# Side-chain swaps in a minibinder against a bacterial thioesterase domain

An exposed β-strand offers backbone groups that pair with almost any sequence, so a binder must draw its specificity from the side chains around them. On this target, a bacterial thioesterase domain-containing protein, the strand lay beside a helical surface of glycine, alanine and aromatic residues, with arginines nearby. All structures and binding effects described here were computed, and none was measured.

Target sequence: MSDAPSVPPAKPSQAALDRYAELFNQSLTLRHFGAQVAFPEGRKVVVTIPELKPEHRGGVGSAAAVNGGILAALFDYAIGTSGALVDPSRRCATVQLSMSFQRPVTGDHLRVEAEIDSQGLTLLFATARVYDSQDRVCGQCQGVVRLSNLPWPSGESPAAN

Starting binder, 63 residues: MDELVRSVVARFVKGDSSVTVYIRIYRKSENHYKVTINFDYDSDSFDSDDKVYPFLLEAFDFI

Predicted complex (target, then binder):
């Protein structure tokens, strides 16, 4: 009889993560920004704006740079959805973000990548970085996320047959 | 030395729950900012995305 019941929970399937992303990407806020979230290979969160527009711009030091508020919101999305990498059936809530904006984000697209640094039962610690169109790191964010016991989305689960 | 250039707080209510959001923005140099954002929830059920997002955008409107 096994005395070692410490087998970690199974990694979410890519199908479950893709469904999470599909539902999350229907939000009015992400669509307003032209932004999309994805979970490539179930290892990280990627938030992209594939086409930057004038309404994204006006950052410090350059009219062509992306506004810091846009970047903060994208960091929040990237960090906040990292809980799906652990359990896409549970709600996540961002508790804290600590950001550093180090270089203006320029060019015609951007992405934010986040990954989990450390995981507890109810708290996740994640780090995100924003990259410009030349793949330069322009800023970073450390965040704390609470993984709730409440279901997401609102009790809906993948239909298993 | 970091210069605090903005400190704002707002409280958002949805149903029986709320979140208070604290934003502090520090300037380290011409193109280098440090920002902290803290979300203080009164319950585990609050979704922060729809109401908090416009506040985040306005807090950074000078950058």
């Amino acid at each position: 009889m096994s005395d070692a019941p410490s087998v970690p929970p199974a990694k979410p399937s890519q199908a479950a993560l893709d469904r999470y992303a599909e539902l999350f990407n229907q939000s009015l806020t992400l669509r307003h920004f032209g932004a999309q979230v994805a979970f490539p290979e179930g290892r990280k969160v990627v938030v992209t704006i594939p086409e930057l527009k004038p309404e994204h711009r006006g950052g410090v030091g350059s009219a062509a740079a992306v506004n810091g508020g846009i970047l903060a919101a994208l960091f929040d999305y990237a960090i906040g959805t990292s809980g799906a990498l652990v359990d896409p059936s549970r709600r996540c809530a961002t508790v804290q973000l600590s950001m550093s904006f180090q270089r203006p984000v320029t060019g015609d697209h951007l992405r934010v990548e986040a990954e989990i640094d450390s995981q507890g039962l109810t708290l996740l610690f994640a780090t995100a970085r924003v990259y410009d169109s030349q793949d330069r790191v322009c800023g970073q964010c450390q965040g704390v996320v609470r993984l709730s016991n409440l279901p997401w989305p609102s009790g809906e689960s993948p239909a298993a047959n | 030395m970091d210069e605090l250039v903005r400190s704002v707080v707002a409280r958002f209510v949805k149903g029986d729950s709320s979140v208070t959001v604290y934003i502090r923005i520090y300037r380290k140099s011409e193109n280098h900012y440090k920002v902290t954002i803290n979300f203080d929830y009164d319950s585990d059920s609050f979704d922060s995305d729809d109401k908090v997002y416009p506040f985040l955008l306005e807090a950074f409107d000078f950058i």

In the starting model, the binder's third strand paired with target Val95, Leu97, Met99 and Phe101, while its helix lay against the helical surface. Each variant was built on and compared with the template, the best design up to that point. Swapped residues always belong to the binder, and the partners named for them belong to the target.

## 1. F39L/D44E/F60N

Binder Phe39 rested against target Thr94, Val95 and Leu97, Asp44 formed a salt bridge with Arg146, and Phe60 covered Gly68, Gly69, Ala72 and Phe101. Once F39L/D44E/F60N was introduced, the predicted interaction weakened. Leu39 kept its backbone hydrogen bond but packed only against Thr94, Glu44 lost the bridge, and Asn60 found no lasting partner. Reduced nonpolar burial probably contributed, although the swaps could not be separated.

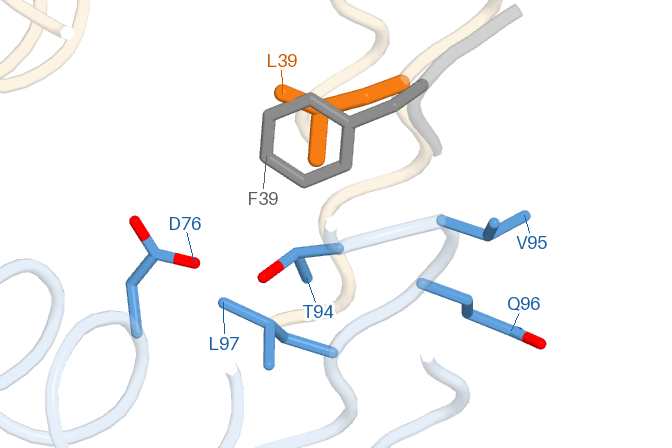
F39L near target Thr94, Val95 and Leu97, with the old side chain in gray, the new one in orange and target residues in blue. Each close-up shows one of several predicted models, with close polar atoms joined by dashes; a bond that most other predictions lack is treated as absent in the text.

## 2. K34N

Binder Lys34, on the pairing strand, only grazed target Met99 and Ser100. Introduced into the binder, K34N left the predicted affinity about the same. Asn34 hydrogen-bonded to Ser100, but such a bond may gain little over those that both groups can make with water.

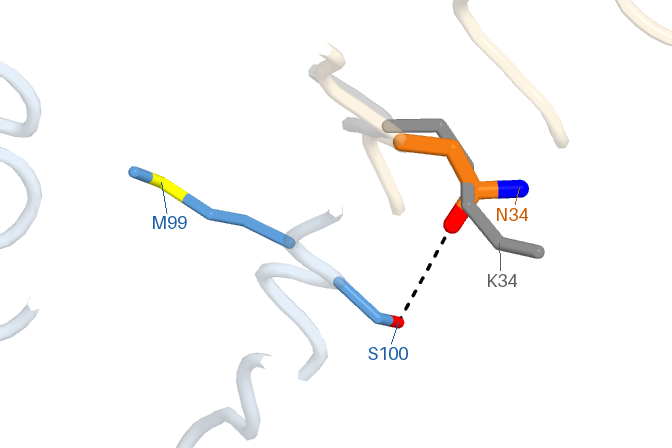
K34N beside target Met99 and Ser100.

## 3. Y53F/L57D/F60L

On the binder's helix, Tyr53 met target Thr29, Ala73 and Tyr77, Leu57 met Phe33, Gly69 and Ile70, and Phe60 lay over the glycine pair. Following Y53F/L57D/F60L, the target was predicted to be bound worse than by the template. Phe53 merely brushed Ala73, Asp57 kept only Gly69, and Leu60 fell short of Ala72 and Phe101. The binder's salt bridges to Arg91 and Arg146 also disappeared. Thinner packing and a carboxylate facing a nonpolar surface were both plausible causes.

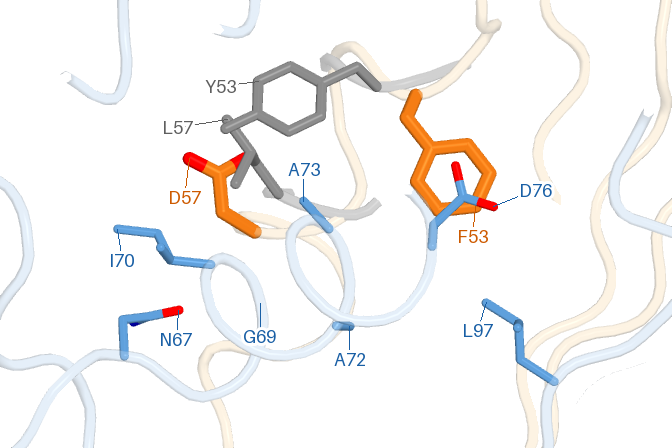
Y53F and L57D near target Gly69, Ile70 and Ala73.

## 4. Y41F/L57F/F62Q

Binder Tyr41 lay against target Ala93 and Thr94 and hydrogen-bonded to the latter's backbone. Leu57 touched Phe33, Gly69 and Ile70, while Phe62 skimmed Val60. Once Y41F/L57F/F62Q was introduced, the modelled interaction persisted essentially unaltered. Phe41 retained Ala93, Phe57 retained Ile70, and Gln62 stayed peripheral. The tyrosine's hydrogen bond thus appeared dispensable in this combination.

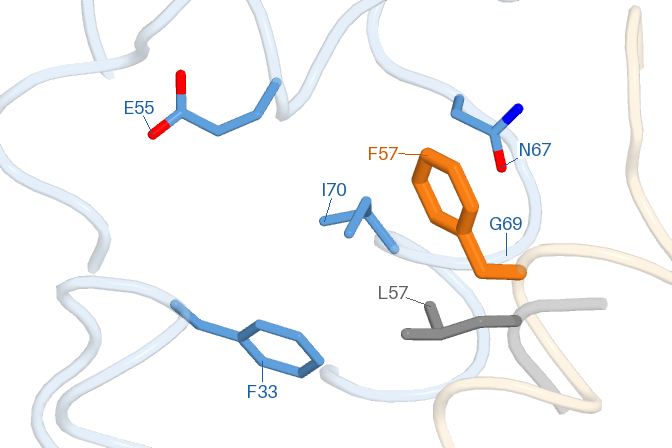
L57F near target Phe33, Gly69 and Ile70.

## 5. F39E/S45P/Y53F

Binder Phe39 sat against the target's strand, the backbone of Ser45 hydrogen-bonded to Arg91, and Tyr53 reached Thr29, Ala73 and Tyr77. Introduced together, F39E/S45P/Y53F severely compromised the predicted affinity. No reliable bound arrangement emerged, leaving no contacts to interpret. Burying a charge beside target Val95 and Leu97 would be costly, though proline may also have distorted the binder's loop.

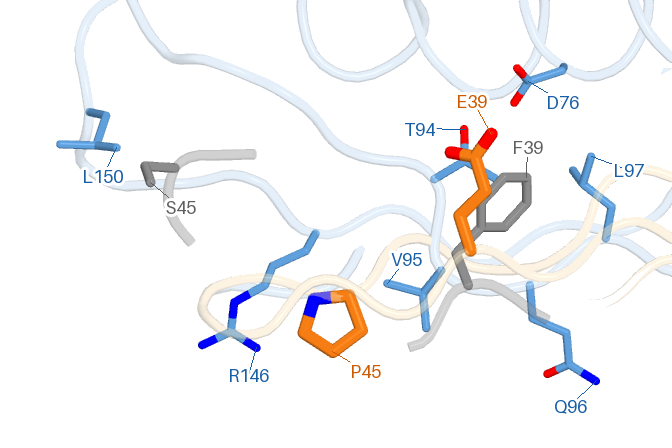
F39E and S45P, laid onto the template's pose, near target Val95, Leu97 and Arg146.

## 6. K34V/N38H/D49E

Binder Lys34 lightly touched target Met99 and Ser100, Asn38 did likewise at Val95 and Gln96, and Asp49 had no regular partner. Following K34V/N38H/D49E, the target was expected to be bound about as well as by the template. Val34 remained marginal, His38 leaned on Gln96, and Glu49 approached the similarly charged Asp76. These changes were either minor or offset one another.

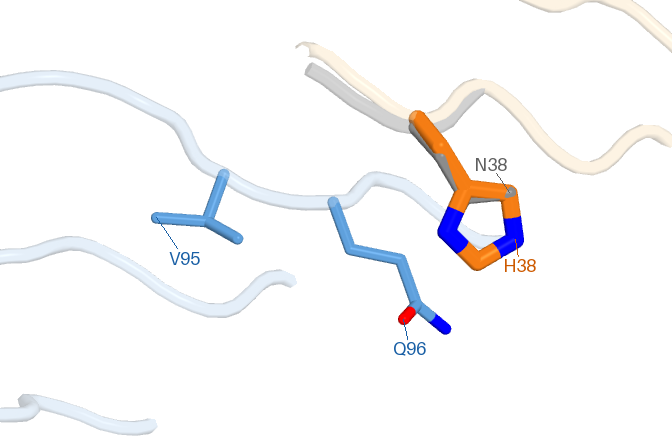
N38H beside target Val95 and Gln96.

## 7. E30D/F39A/Y41A

Binder Glu30 grazed target Val60, whereas Phe39 and Tyr41 together covered Ala93, Thr94, Val95 and Leu97. Once E30D/F39A/Y41A was introduced, the predicted interaction weakened sharply, and the binder could not be placed with confidence. Loss of both rings was the likeliest cause. Alanine can still pair through its backbone, which suggested that this end of the strand also needed side-chain burial.

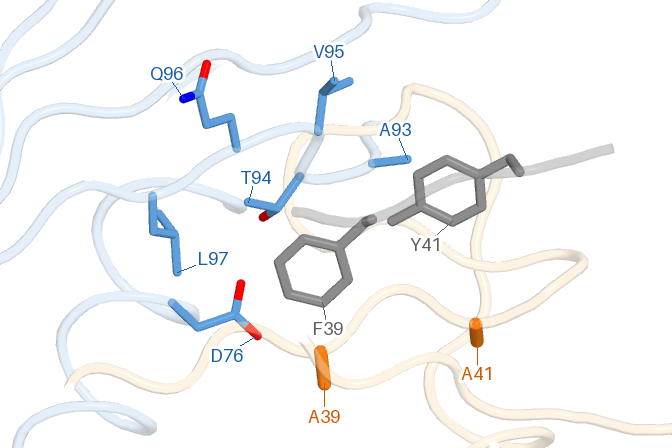
F39A and Y41A, laid onto the template's pose, near target Ala93, Thr94, Val95 and Leu97.

## 8. K34Y

The template still carried Lys34, loosely adjacent to target Met99 and Ser100. Introduced alone, K34Y roughly conserved the computed affinity. The new ring settled against Ser98, but this small polar partner presumably offered little hydrophobic surface to bury.

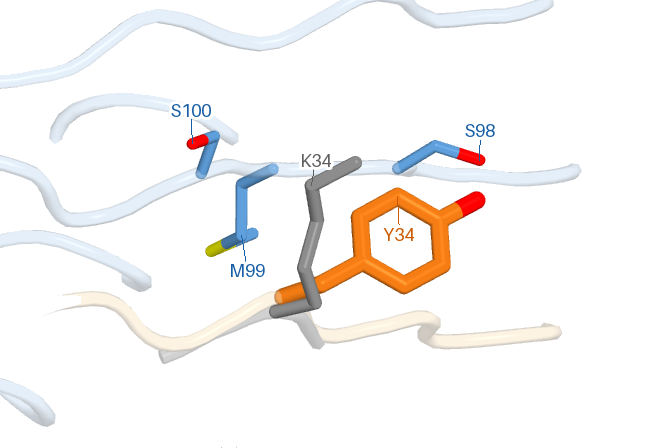
K34Y beside target Ser98, Met99 and Ser100.

## 9. Y53V/L56M/F60Y

Binder Tyr53 spanned target Thr29, Ala73 and Tyr77, Leu56 skimmed Gly69, and Phe60 reached from the glycine pair to Phe101. Following Y53V/L56M/F60Y, the target was predicted to be bound less well than by the template. Val53 made only slight contact with Tyr77, Met56 stayed marginal, and Tyr60 kept Gly68, Gly69 and Ala72 but lost Phe101. Binder Asp47 also lost its bridge to Arg91. Valine was probably too short, and the added hydroxyl may have suited its nonpolar surroundings poorly.

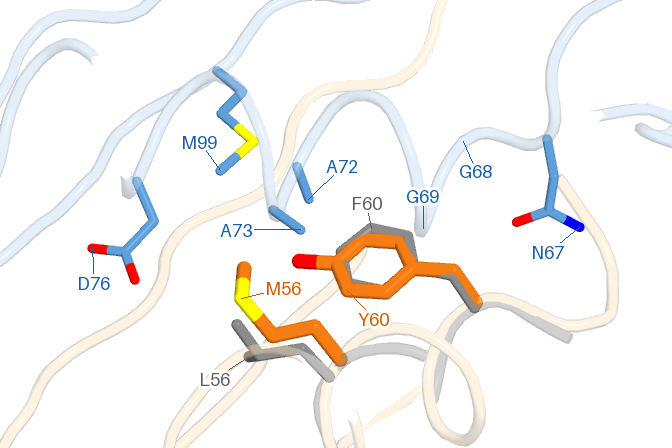
F60Y and L56M near target Gly68, Gly69 and Ala72.

## 10. S45F

Binder Ser45, in a loop, hydrogen-bonded to target Arg91 through its backbone. Once S45F was introduced, the predicted interaction remained about as strong. Phe45 made no sustained contact, and the bridge from binder Asp44 to Arg146 lapsed, suggesting that neither polar link was essential.

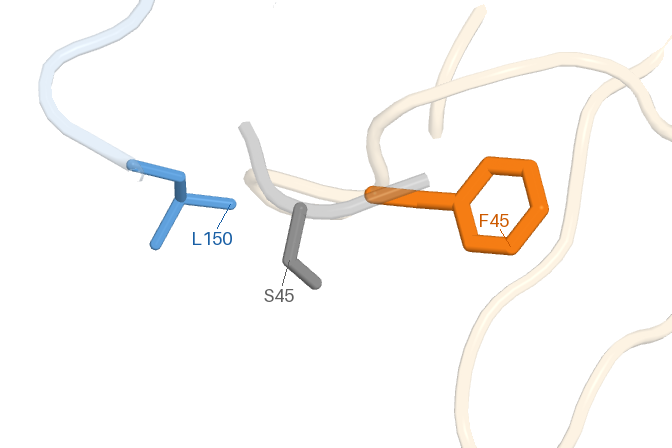
S45F with target Leu150.

## 11. I37R/F60Y/D61S

Binder Ile37 paired with the backbone of target Leu97 and nestled against Leu97 and Met99. Phe60 covered the glycine pair, and Asp61 brushed Asn67. Introduced together, I37R/F60Y/D61S greatly reduced the predicted affinity, and no dependable pose was obtained. Arginine among nonpolar side chains was a likely culprit, although Tyr60 had also featured in a variant predicted to bind less well.

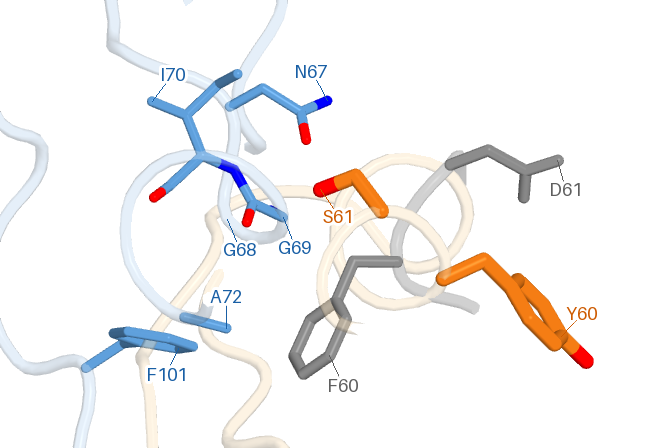
F60Y and D61S, laid onto the template's pose, near target Asn67, Gly68, Gly69 and Phe101.

## 12. F60D

The ring of binder Phe60 lay over target Gly68, Gly69, Ala72 and Phe101. Following F60D, the target was predicted to be bound worse than by the template. Asp60 left this patch and only skirted Gly58 and Asn67, while binder Phe62 moved in against Gly68 and Phe101 without making up the loss. This isolated swap suggested that the patch favored nonpolar cover over a short, charged side chain.

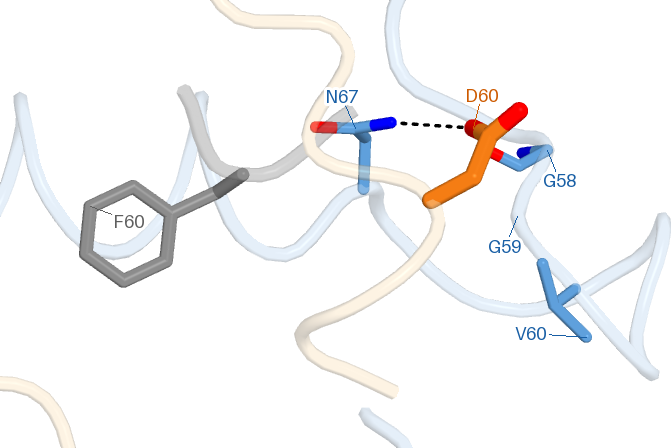
F60D, with the old binder laid onto the new pose, near target Gly58, Gly59, Val60 and Asn67.

## 13. N31A

Binder Asn31, in the loop before the pairing strand, made glancing contacts with target Val60, Gly61 and Phe101 through Pro104. Once N31A was introduced, the computed interaction was essentially unchanged. Ala31 still grazed Phe101 and Gln102, so the amide had probably contributed little.

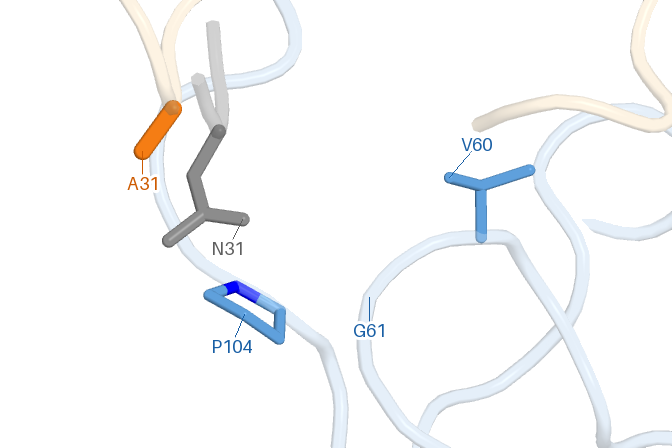
N31A near target Val60, Gly61 and Pro104.

## 14. F60M

Binder Phe60 again began in contact with target Gly68, Gly69, Ala72 and Phe101. Introduced into the binder, F60M improved the predicted affinity. Met60 kept all these partners, and the backbone of binder Asp61 gained a hydrogen bond to Asn67. The flexible, nonpolar side chain may have let the helix end settle more comfortably in this sequence context. This variant became the template.

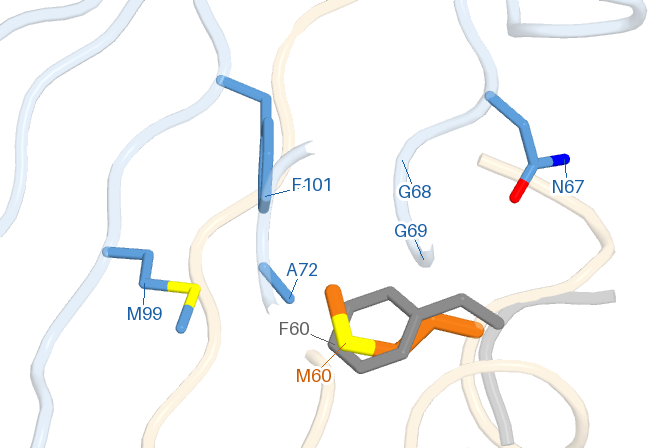
F60M among target Gly68, Gly69, Ala72 and Phe101.

## 15. I37L/N38F/F39N

In the new template, binder Ile37 touched target Leu97 and Met99, Asn38 hydrogen-bonded to Gln96, and Phe39 lay against Thr94, Val95 and Leu97. Following I37L/N38F/F39N, the target was expected to be bound far worse than by the template, and no credible pose was found. Every variant lacking Phe39 had fared worse, which pointed to that ring, although it was never replaced alone. Leucine also favors strands less than isoleucine does.

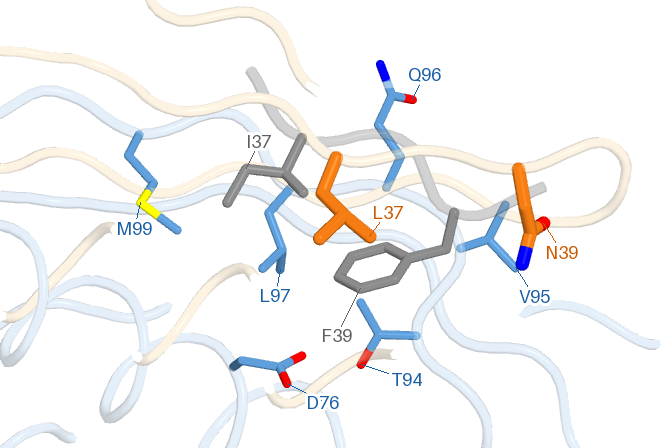
F39N and I37L, laid onto the template's pose, near target Val95, Leu97 and Met99.

## 16. Y33W

Binder Tyr33 engaged target Phe101 through both backbone pairing and packing. Once Y33W was introduced, the modelled interaction held at about the same strength. Trp33 preserved both contacts, so the larger ring apparently fitted without adding useful burial.

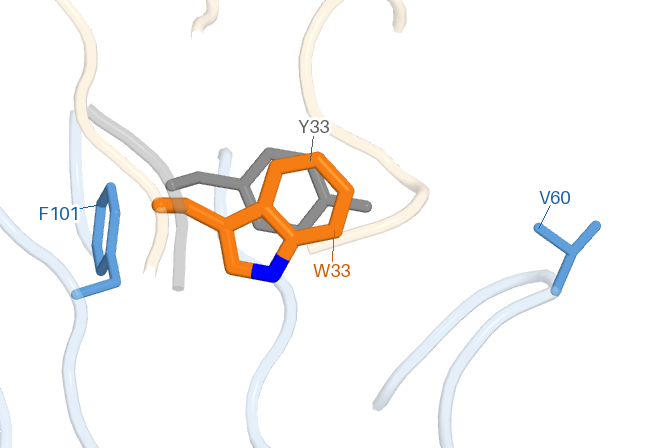
Y33W beside target Val60 and Phe101.

## 17. L57I

Binder Leu57 now rested on target Gly69 and Ile70. Introduced alone, L57I largely conserved the predicted affinity. Ile57 kept both partners, although binder Asp61 lost its bond to Asn67. As with phenylalanine earlier, nonpolar character seemed to matter more here than exact shape.

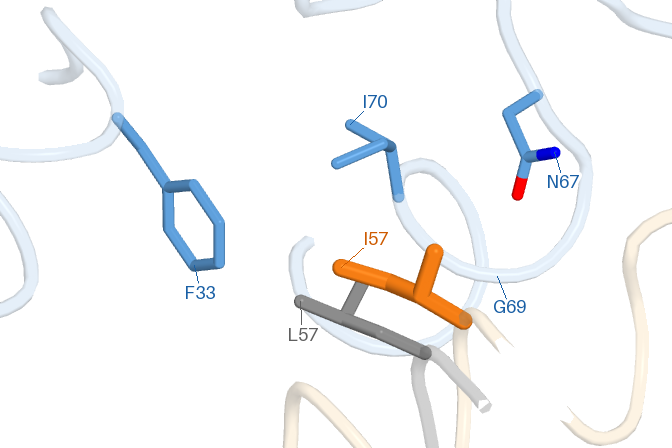
L57I near target Phe33, Gly69 and Ile70.

## 18. N31Q

Binder Asn31 lay at the fringe of target Phe101 and Gln102. Following N31Q, the target was predicted to be bound about as well as by the template. The longer Gln31 reached Pro104, but this contact at the rim was apparently too small to matter.

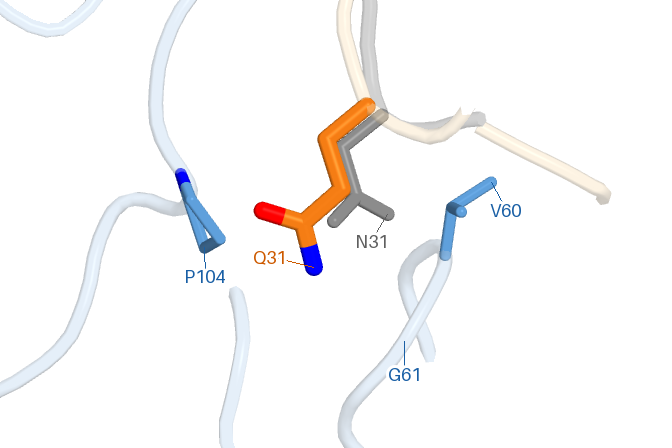
N31Q near target Val60, Gly61 and Pro104.

## 19. K34L/V35A/M60F

Binder Lys34 grazed target Met99 and Ser100, Val35 paired with Met99 and touched Phe101, and Met60 covered Gly68, Gly69, Ala72 and Phe101. Once K34L/V35A/M60F was introduced, the predicted interaction strengthened, and all three swaps were kept. Leu34 lay against Ser100, while Ala35 retained only its backbone pairing. The restored Phe60 contacted Gly68, Ala72, Phe101 and now Met99, and formed a backbone hydrogen bond with Gly69. Trimming residue 35 may have made room for the ring, which could explain why methionine had been preferred beside valine. No variant isolated this effect or that of Leu34.

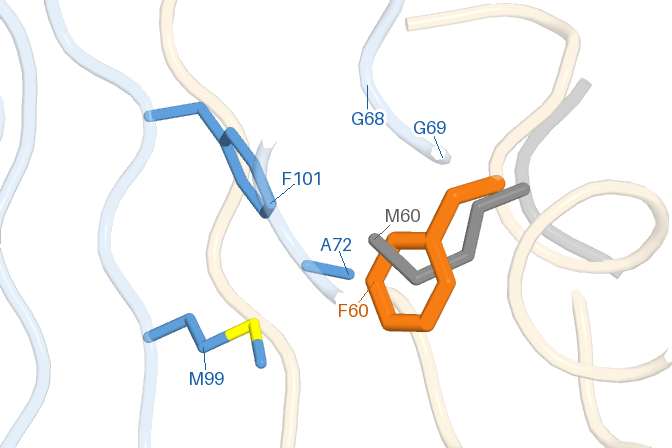
M60F among target Gly68, Gly69, Ala72, Met99 and Phe101.

## The final design and what the target favors

Variant 19 was the best design overall. It differed from the start only by K34L/V35A, yet was predicted to bind far better, with a confidently modelled interface.

Final sequence: MDELVRSVVARFVKGDSSVTVYIRIYRKSENHYLATINFDYDSDSFDSDDKVYPFLLEAFDFI

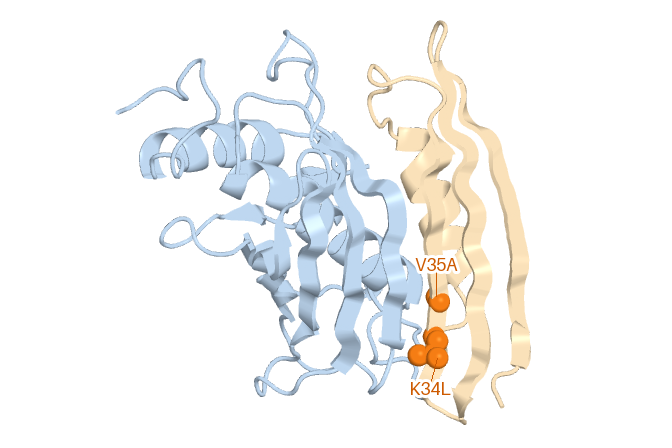
The final complex, with the target in pale blue, the binder in pale orange and side chains that differ from the start as orange spheres.

The predictions favored a binder strand paired with target Val95 through Phe101 and reinforced by nonpolar side chains: an aromatic ring at binder position 33, isoleucine at 37, phenylalanine at 39 and a ring at 41. On the binder's helix, they favored tyrosine at 53, which finally also hydrogen-bonded to target Asp76, and a sizeable hydrophobic residue at 57. Position 60 called for nonpolar cover over target Gly68, Ala72 and Phe101. Methionine served better beside binder Val35, but phenylalanine with Leu34 and Ala35 did best.

Binder positions 31, 34 and 45 tolerated varied side chains, and an extra contact at the rim brought no predicted gain by itself. The predictions argued against charged or small polar residues at binder positions 37, 39, 57 and 60, and against shrinking the rings at 39, 41 and 53. Of these warnings, only the one against aspartate at 60 rested on a single swap.